The target is sperm associated antigen 6.

Target sequence: MVAELATRPQNIETLQNAGVMSLLRPLLLDVVPTIQQTAALALGRLANYNDDLAEAVVKGDILPQLVYSLAEQNRFYKKAAAFVLRAVGKHSPQLAQAIVDCGALDTLVICLEDFDPGVKEAAAWALGYIARHNAGNGA
Starting binder, a minibinder of 85 residues: SPLMVALIILDALISAAAGDLREGRRLYREARRYARENGSSPEIESRFRAFREYAAALEAGDDRGAERGFNNLAAQIVRPLQRAQ

Structure prediction before any mutation:
């Protein structure tokens, strides 16, 4: 009962109607690293639970900033950015392809060698989802 | 900063809504600590009250109360943050 109610479409609709994506997107560019990290974690949680919100991440043009943050080796933000990419990439071939199209593959592969186990894990999951959605072969 | 408190409470709300009330309450306590160290306000205290009411409704299995609580807290967090610099 609790878990199913907690992810009800009404909760997602309320956040979208209140403008949660318009709130979080600019905070990914904030100069304060803890604000960036906290906003990215919120975004990742939302995208992880709901494919419509994961699609909104793509439509909001957030992915290039996340890839840039991974490439810049921003340790405060890096794990959260990898988590968002994982959360977006799990839902569908279209969303996984959006991650590829924004140039994330090379950066994610580099993250497999990161010293932070959380970054490694998130990158491995993201790459696994991309491979899984492309496993129709011929892709 | 009031922005940081609001973001932590947003994470608490999302976690609780996803069924992880334990993590939601942990984040709520973190937001309370942050507000004590950096300053609070009537708006911040109102959000704390709204979270406690939401969490209580979840624990009680009060579906309508949880829906109202979620909507109330989400509105208190998201709309003002969009317009605050």
């Amino acid at each position: 009962m609790v878990a199913e109610l907690a992810t009800r479409p009404q909760n997602i609709e309320t956040l979208q109607n209140a403008g949660v994506m318009s709130l979080l997107r600019p905070l990914l560019l904030d100069v304060v690293p803890t604000i960036q990290q906290t906003a990215a974690l919120a975004l990742g949680r939302l995208a992880n639970y709901n494919d419509d919100l994961a699609e909104a991440v793509v439509k909001g043009d957030i992915l290039p900033q996340l890839v840039y943050s991974l490439a810049e080796q921003n340790r405060f933000y890096k794990k959260a950015a990898a988590f968002v990419l994982r959360a977006v990439g799990k839902h569908s071939p279209q969303l996984a392809q959006a991650i590829v199209d924004c140039g994330a593959l090379d950066t994610l592969v580099i993250c497999l060698e990161d010293f932070d186990p959380g970054v490694k894990e998130a990158a491995a999951w993201a790459l696994g989802y991309i491979a899984r959605h492309n496993a129709g072969n011929g892709a | 900063s009031p922005l940081m408190v609001a973001l932590i409470i947003l994470d608490a709300l999302i976690s609780a809504a996803a069924g992880d009330l334990r993590e939601g309450r942990r984040l709520y306590r973190e937001a309370r600590r942050y507000a004590r160290e950096n300053g609070s306000s009537p708006e911040i205290e109102s959000r704390f009250r709204a979270f406690r009411e939401y969490a209580a409704a979840l624990e009680a299995g009060d579906d309508r109360g949880a829906e109202r609580g979620f909507n109330n807290l989400a509105a208190q967090i998201v709309r003002p943050l969009q317009r605050a610099q």

The structures and the binding outcomes described here are all computed, none has been measured, and whether any of these designs really binds is unknown.

The first round tests p.Met4Trp + p.Leu81Phe, in the binder's first and fourth helices. As for this pair, the binder is predicted to end up binding about as well as before, so the template stays unchanged. Met4 lies against target Thr34, Ile35 and Thr38; Trp4 keeps all three and adds a hydrogen bond to Thr38. Leu81 and Phe81 both rest on target Leu23. The likely reason for the small effect is that both replacements keep a large, mostly nonpolar side chain on the same target residues.

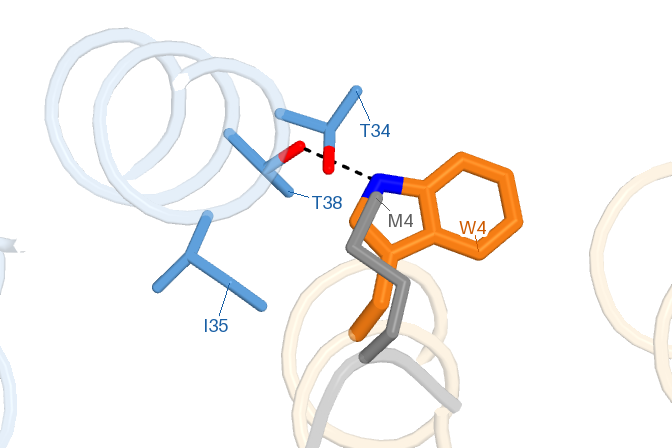
Close-up of p.Met4Trp, with the old side chain in gray, the new one in orange and target Thr34, Ile35 and Thr38 in blue. Dashes in these pictures mark polar contacts in a single prediction; a bond that most other predictions lack is treated as absent in the text.

The next round tests p.Ala17Arg, near the end of helix 1. Provided Arg17 is present, the binder's hold on the target is predicted to loosen greatly, and the template is kept. Ala17 is a small residue whose backbone hydrogen-bonds with the backbone of target Thr7. With arginine there, the model finds no placement it can trust, so no new contacts can be read. A plausible reason is size: a long, charged side chain is hard to fit where the binder's backbone runs this close to the target.

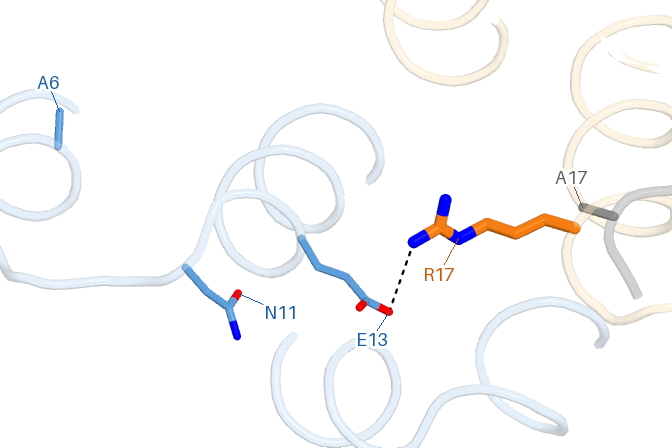
Close-up of p.Ala17Arg beside target Ala6, Asn11 and Glu13.

Now comes p.Met4Tyr + p.Leu7Thr, two replacements on helix 1. It is this pair that is being evaluated, and the resulting binder is predicted to be a looser binder of the target than the template, which is retained. In the template, Met4 touches target Thr34, Ile35 and Thr38, while Leu7 sits on Leu27 and Thr38. The modelled complex is too uncertain to show what replaces those contacts. Threonine is smaller and more polar than leucine, which may weaken a nonpolar contact with Leu27, but the two changes came together and neither can be blamed alone.

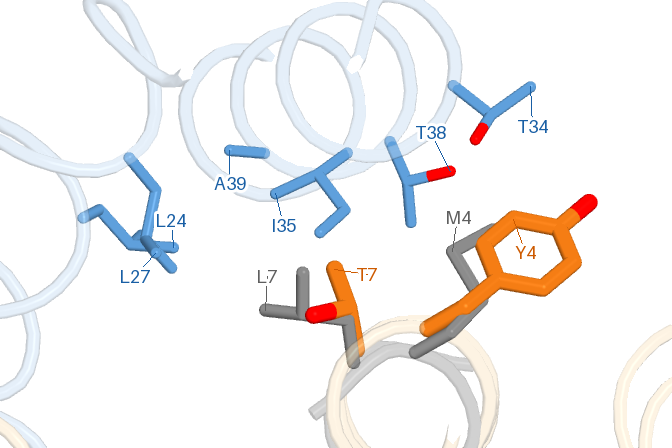
Close-up of p.Met4Tyr and p.Leu7Thr, with target Leu24, Leu27, Thr34, Ile35, Thr38 and Ala39.

The following round tests p.Ile14Trp + p.Glu23Trp, on helices 1 and 2. As for this pair, the binder is predicted to end up binding far worse, and the template stands. Ile14 contacts target Ala42, Arg45 and Leu46, and Glu23 forms a salt bridge with the same Arg45. The double variant gives no dependable arrangement at the interface. Two bulky rings replace a mid-sized aliphatic group and a useful negative charge, so crowding and lost charge pairing are both possible causes; this round cannot separate them.

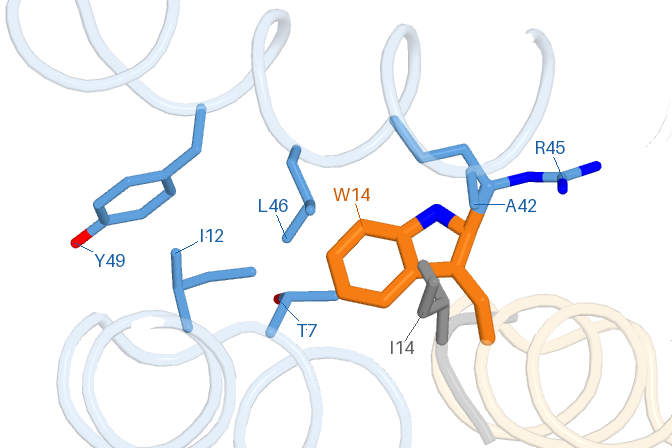
Close-up of p.Ile14Trp near target Thr7, Ile12, Ala42, Arg45, Leu46 and Tyr49.

Position 14 is then tried alone, as p.Ile14Val. Provided Val14 is present, the binder's hold on the target is predicted to loosen, and the template is not replaced. Valine keeps the contacts with target Arg45 and Leu46 but gives up Ala42. Nearby, the side chain of binder Asp11 loses its hydrogen bond to the backbone of Ala42, and binder Val78 and Gln82 each lose a contact, with Leu23 and Gly19 respectively. Valine is one carbon shorter than isoleucine, which probably leaves this nonpolar spot less well filled.

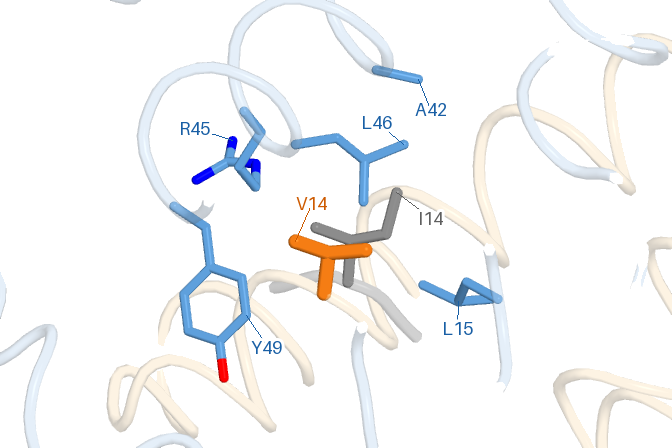
Close-up of p.Ile14Val with target Leu15, Ala42, Arg45, Leu46 and Tyr49.

One turn earlier on helix 1 is p.Leu10Trp. It is this replacement that is being evaluated, and the resulting binder is predicted to be a far looser binder of the target than the template, which carries on. Leu10 makes only light contact, but with many nonpolar neighbours: target Leu15, Val20, Leu23, Leu24 and Ala42. For Trp10 the model offers no reliable pose. The simplest inference is that tryptophan is too large for a space that leucine occupies among so many residues.

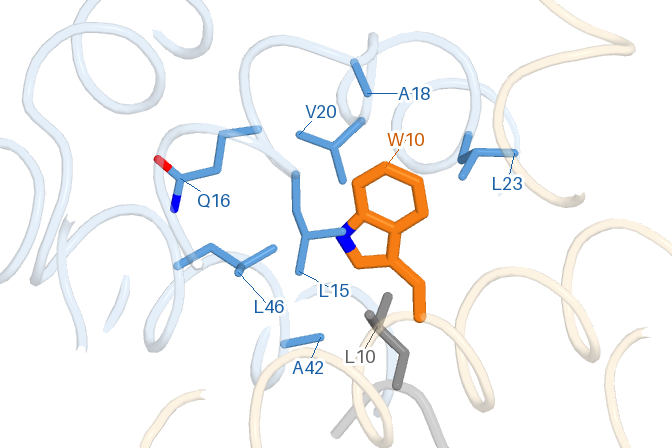
Close-up of p.Leu10Trp among target Leu15, Gln16, Ala18, Val20, Leu23, Ala42 and Leu46.

On helix 4, the round tests p.Phe70Leu. As for this replacement, the binder is predicted to end up binding better, and Leu70 is carried forward in the new template. Phe70 and Leu70 touch the same target residues, Asn11, Thr14 and Leu15. The differences lie elsewhere: binder Leu10 now reaches Leu24, the backbone of Ala17 bonds to Asn11, and Gln82 bonds to Ser22, while Leu3, Met4 and Asp11 each lose a contact. Leucine's smaller side chain may let the binder settle slightly differently, but the direct contacts alone do not explain the gain.

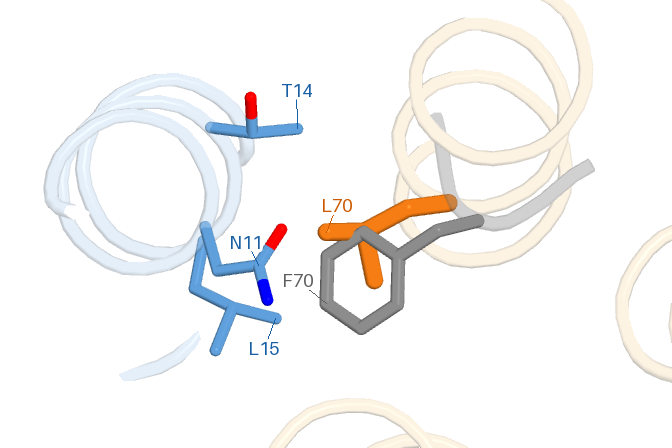
Close-up of p.Phe70Leu against target Asn11, Thr14 and Leu15.

With Leu70 in place, p.Ala17Arg is tried again. Provided Arg17 is present, the binder's hold on the target is predicted to loosen greatly, and the Leu70 template is kept. In this template the backbone of Ala17 hydrogen-bonds to target Asn11 and Tyr49. Once more, arginine leaves the model without a believable placement. The result matches the earlier test of the same replacement, so the bulk and charge of arginine remain the likely problem in either setting.

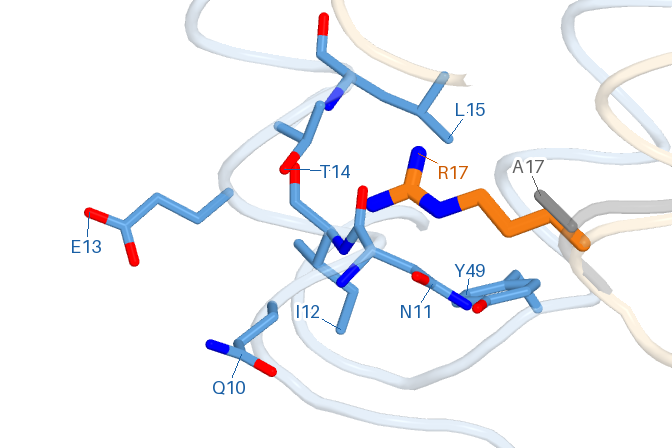
Close-up of p.Ala17Arg, laid onto the earlier design's pose, with target Gln10, Asn11, Ile12, Glu13, Thr14, Leu15 and Tyr49.

Position 14 returns with p.Ile14Tyr. It is this replacement that is being evaluated, and the resulting binder is predicted to be a far looser binder of the target than the template, which remains. Ile14 again lies on target Ala42, Arg45 and Leu46, and the tyrosine variant yields no pose from which contacts can be taken. Tyrosine is much larger than isoleucine and carries a hydroxyl group, so it probably fits poorly in a site where even the loss of one carbon is predicted to be costly.

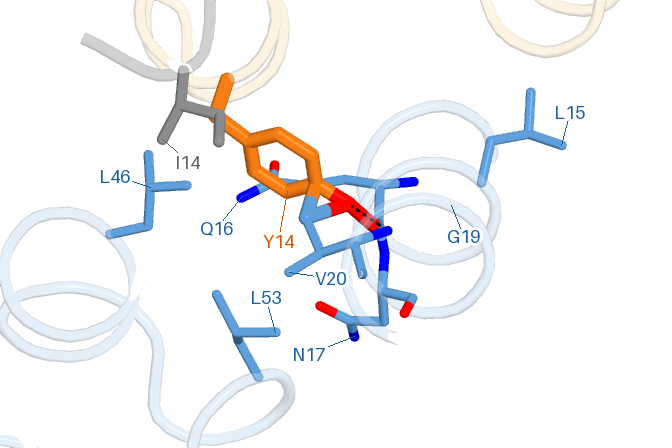
Close-up of p.Ile14Tyr with target Leu15, Gln16, Asn17, Gly19, Val20, Leu46 and Leu53.

The same residue is next made acidic, as p.Ile14Asp. As for this replacement, the binder is predicted to end up binding far worse, and the template is unaltered. Aspartate might seem suited to nearby target Arg45, yet no trustworthy interface emerges. Ile14 also rests on Ala42 and Leu46, which offer a charged group nothing in return. The cost of placing a small charged side chain against those nonpolar residues probably outweighs any attraction to the arginine.

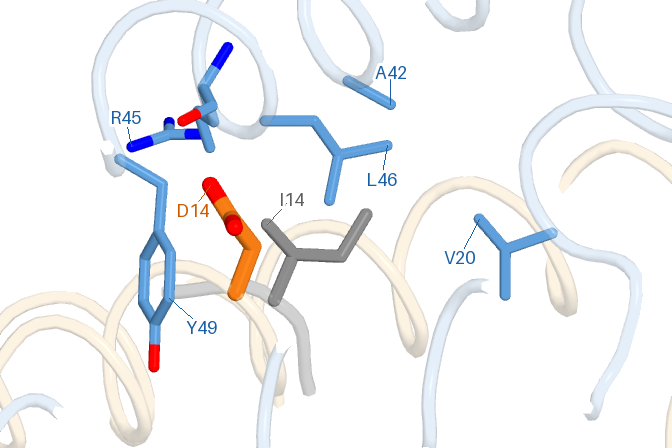
Close-up of p.Ile14Asp, laid onto the earlier design's pose, with target Val20, Ala42, Arg45, Leu46 and Tyr49.

Helix 4 is revisited with p.Val78Glu. Provided Glu78 is present, the binder's hold on the target is predicted to stay about the same, and the template is kept. Val78 contacts target Gly19, Val20 and Leu23; Glu78 touches Ala18 instead. Binder Ile77 gains a contact with Ala18, whereas Ile14, Asn71 and Gln82 each lose one. The even result suggests that this position does not strictly need a nonpolar side chain and can tolerate a charge.

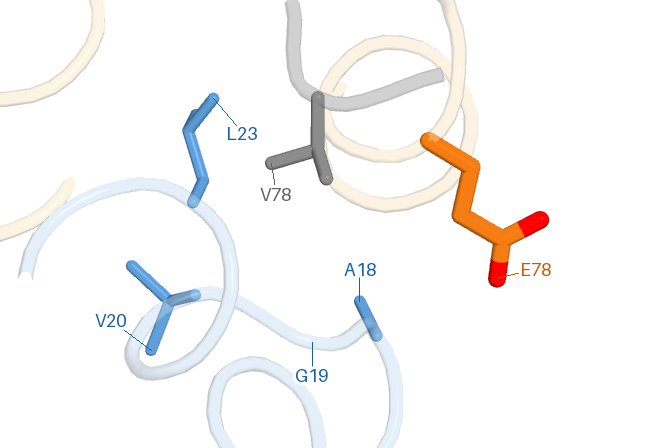
Close-up of p.Val78Glu near target Ala18, Gly19, Val20 and Leu23.

Near the start of helix 1, the round tests p.Leu3Ile. It is this replacement that is being evaluated, and the resulting binder is predicted to be about as tight a binder of the target as the template, which is retained. Both Leu3 and Ile3 sit against target Ile35. A few contacts disappear farther away, at binder Ile14, Asn71 and Gln82. Leucine and isoleucine have the same number of carbons and are equally nonpolar, which is probably why the exchange matters so little.

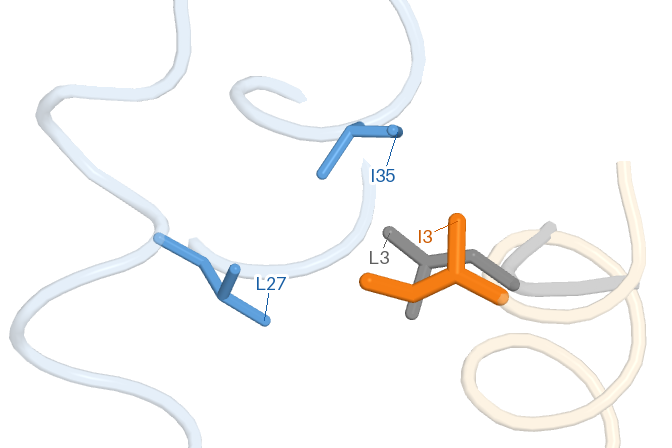
Close-up of p.Leu3Ile with target Leu27 and Ile35.

Position 17 is tested with an aromatic residue, p.Ala17Tyr. As for this replacement, the binder is predicted to end up binding far worse, and the template continues. The backbone bonds from Ala17 to target Asn11 and Tyr49 cannot be traced in the variant, because its modelled placement is not dependable. Tyrosine has no charge at neutral pH, so charge cannot be the whole explanation for the trouble at this position. Size, which it shares with arginine, is the simpler inference.

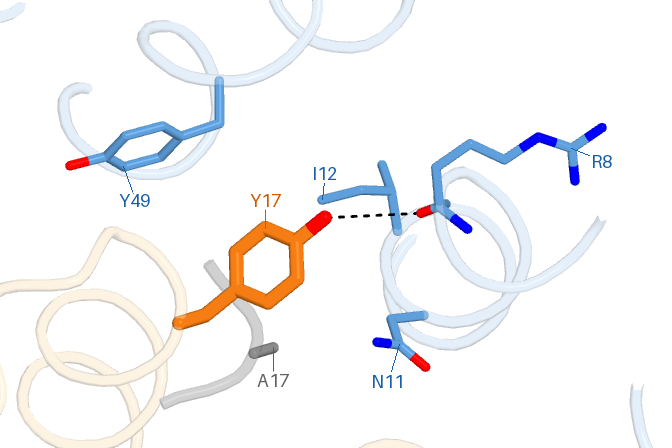
Close-up of p.Ala17Tyr with target Arg8, Asn11, Ile12 and Tyr49.

A paired round follows, p.Ile14Val + p.Leu27Met, on helices 1 and 2. Provided both are present, the binder's hold on the target is predicted to loosen, and the template is not changed. Val14 again keeps target Arg45 and Leu46 but loses Ala42. Leu27 only grazes Arg45, and Met27 has no lasting target contact. The shorter valine probably contributes, since it was also predicted to be unfavorable alone, but the share due to Met27 is unknown.

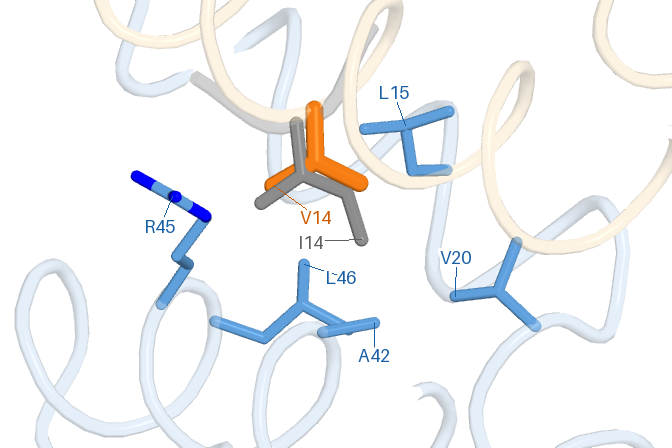
Close-up of p.Ile14Val with target Leu15, Val20, Ala42, Arg45 and Leu46.

On helix 2, the round tests p.Glu23Met. It is this replacement that is being evaluated, and the resulting binder is predicted to be about as tight a binder of the target as the template, which stays in use. Glu23 forms a salt bridge with target Arg45; Met23 only brushes against it. Binder Arg26, a like charge close to Arg45 in the template, is no longer near it. Relief from that repulsion may offset the lost salt bridge.

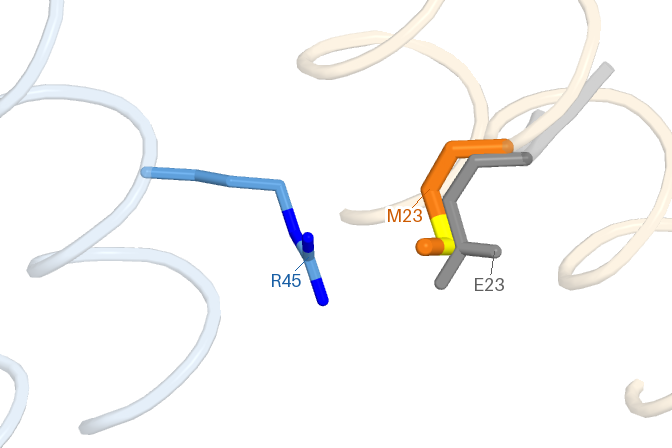
Close-up of p.Glu23Met beside target Arg45.

Helix 1 supplies the next replacement, p.Asp11Gln. As for this one, the binder is predicted to end up binding better, and Gln11 joins Leu70 in the new template. Asp11 touches target Ala42 and Arg45 and forms a salt bridge with Arg45. Gln11 exchanges that salt bridge for a hydrogen bond to Arg45, keeps both contacts and adds Leu41. Glutamine is longer and uncharged, so it can probably reach Leu41 more easily while still satisfying the arginine.

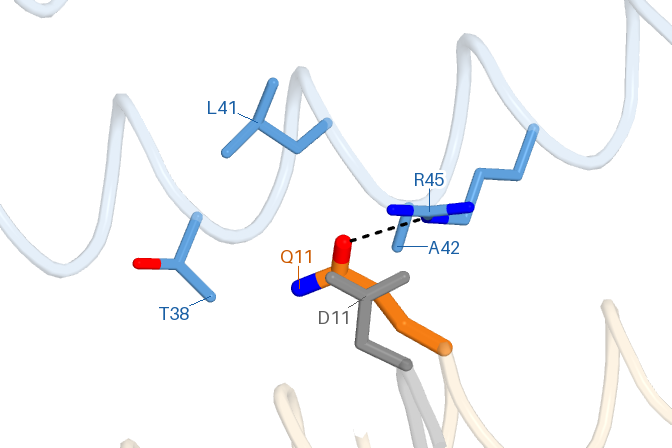
Close-up of p.Asp11Gln with target Thr38, Leu41, Ala42 and Arg45.

At the end of helix 1, the round tests p.Ala18Tyr. Provided Tyr18 is present, the binder's hold on the target is predicted to loosen, and the template with Gln11 and Leu70 is kept. Ala18 touches target Tyr49, and its backbone bonds to Arg8. Tyr18 keeps Tyr49 and gains Ile12, but the bond to Arg8 is gone. Binder Glu67 and Asn71 gain contacts while Leu13 loses one. The larger side chain probably disturbs the close backbone approach, and its extra contact does not make up for that.

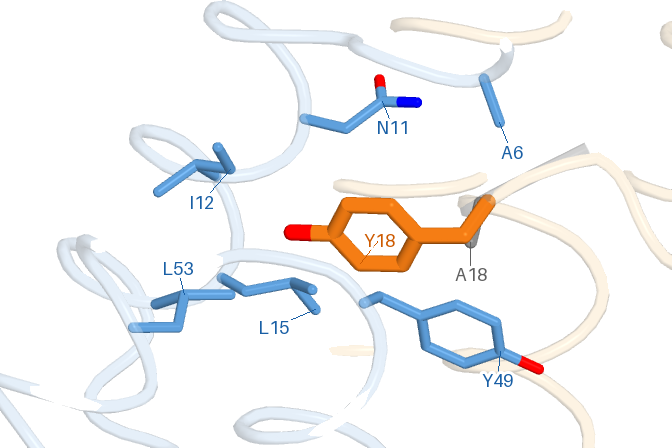
Close-up of p.Ala18Tyr with target Ala6, Asn11, Ile12, Leu15, Tyr49 and Leu53.

Helices 3 and 4 change together in p.Arg47Met + p.Leu70Phe. It is this pair that is being evaluated, and the resulting binder is predicted to be a tighter binder of the target than the template; Met47 and Phe70 are carried forward with Gln11. Neither Arg47 nor Met47 has a lasting target contact, and Phe70 touches the same Asn11, Thr14 and Leu15 as Leu70. The whole pose shifts, however: binder Leu10 gains target Leu15, Ile14 gains Ile12 and Ala16 gains Leu5, while Leu13, Ala17 and Val78 each lose a contact. The contacts do not show which replacement is responsible.

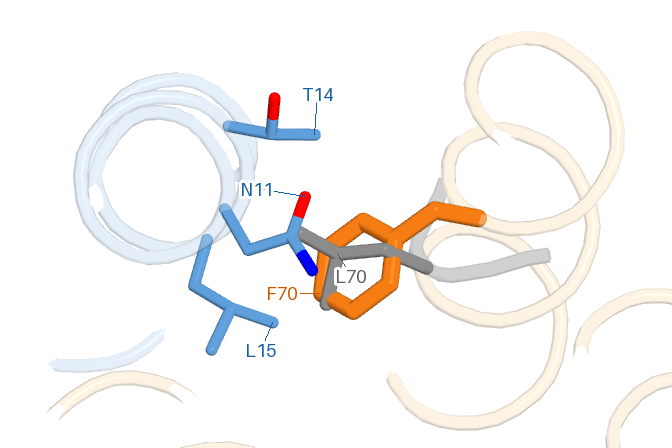
Close-up of p.Leu70Phe with target Asn11, Thr14 and Leu15.

The last round tests p.Ala16Val on helix 1. As for this replacement, the binder is predicted to end up binding about as well as before, so the template is final. Ala16 touches target Leu5, and its backbone bonds to Thr7; Val16 only skims Ala6 and Thr7. Binder Leu10, Ile14 and Ala17 also lose one contact each. Valine is only modestly larger than alanine, which may be why the change is tolerated, though the lost contacts would have suggested some cost.

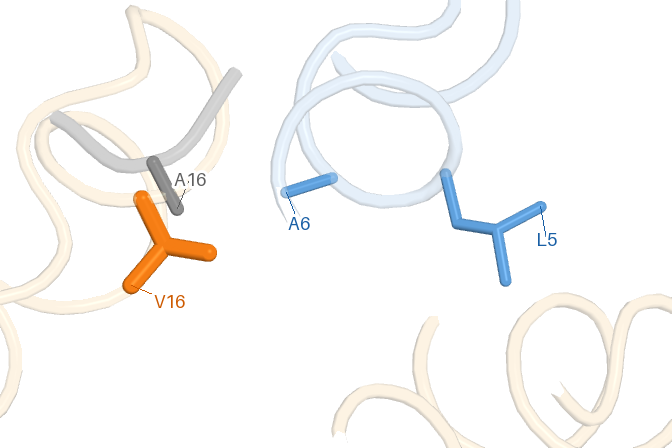
Close-up of p.Ala16Val with target Leu5 and Ala6.

The best design overall is therefore the one carrying Gln11 and Met47, with Phe70 as at the start. It is predicted to bind far better than the starting design.

Final binder: SPLMVALIILQALISAAAGDLREGRRLYREARRYARENGSSPEIESMFRAFREYAAALEAGDDRGAERGFNNLAAQIVRPLQRAQ

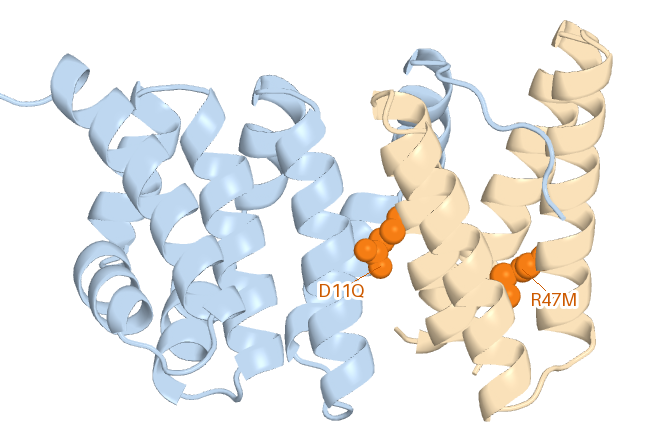
The whole final complex, with the target in pale blue, the binder in pale orange and the side chains that differ from the start as orange spheres.

For this target, the predictions favor a binder whose first helix carries most of the interface. Leu3, Met4 and Leu7 supply nonpolar contacts to target Leu27, Ile35 and Thr38. Position 3 accepts isoleucine and position 4 appears to accept tryptophan, while the loss seen with Tyr4 and Thr7 together cannot be assigned to either. Leu10 is best left as leucine rather than enlarged to tryptophan. Position 14 wants isoleucine: valine, tyrosine and aspartate are all predicted to be worse. At position 11, a neutral glutamine that bonds to target Arg45 and also touches Leu41 is favored over aspartate.

Where helix 1 ends, small residues matter. Position 17 should avoid arginine and tyrosine, and position 18 should avoid tyrosine, whereas position 16 tolerates valine. On helix 2, Glu23 pairs with Arg45, but methionine is predicted to serve about equally well. On helix 4, position 70 needs a large nonpolar side chain against Asn11, Thr14 and Leu15; whether leucine or phenylalanine is better seems to depend on the rest of the design. Position 78 is more permissive, even of glutamate. Met47 belongs to the best design, but its own value remains unproven, because it arrived together with Phe70.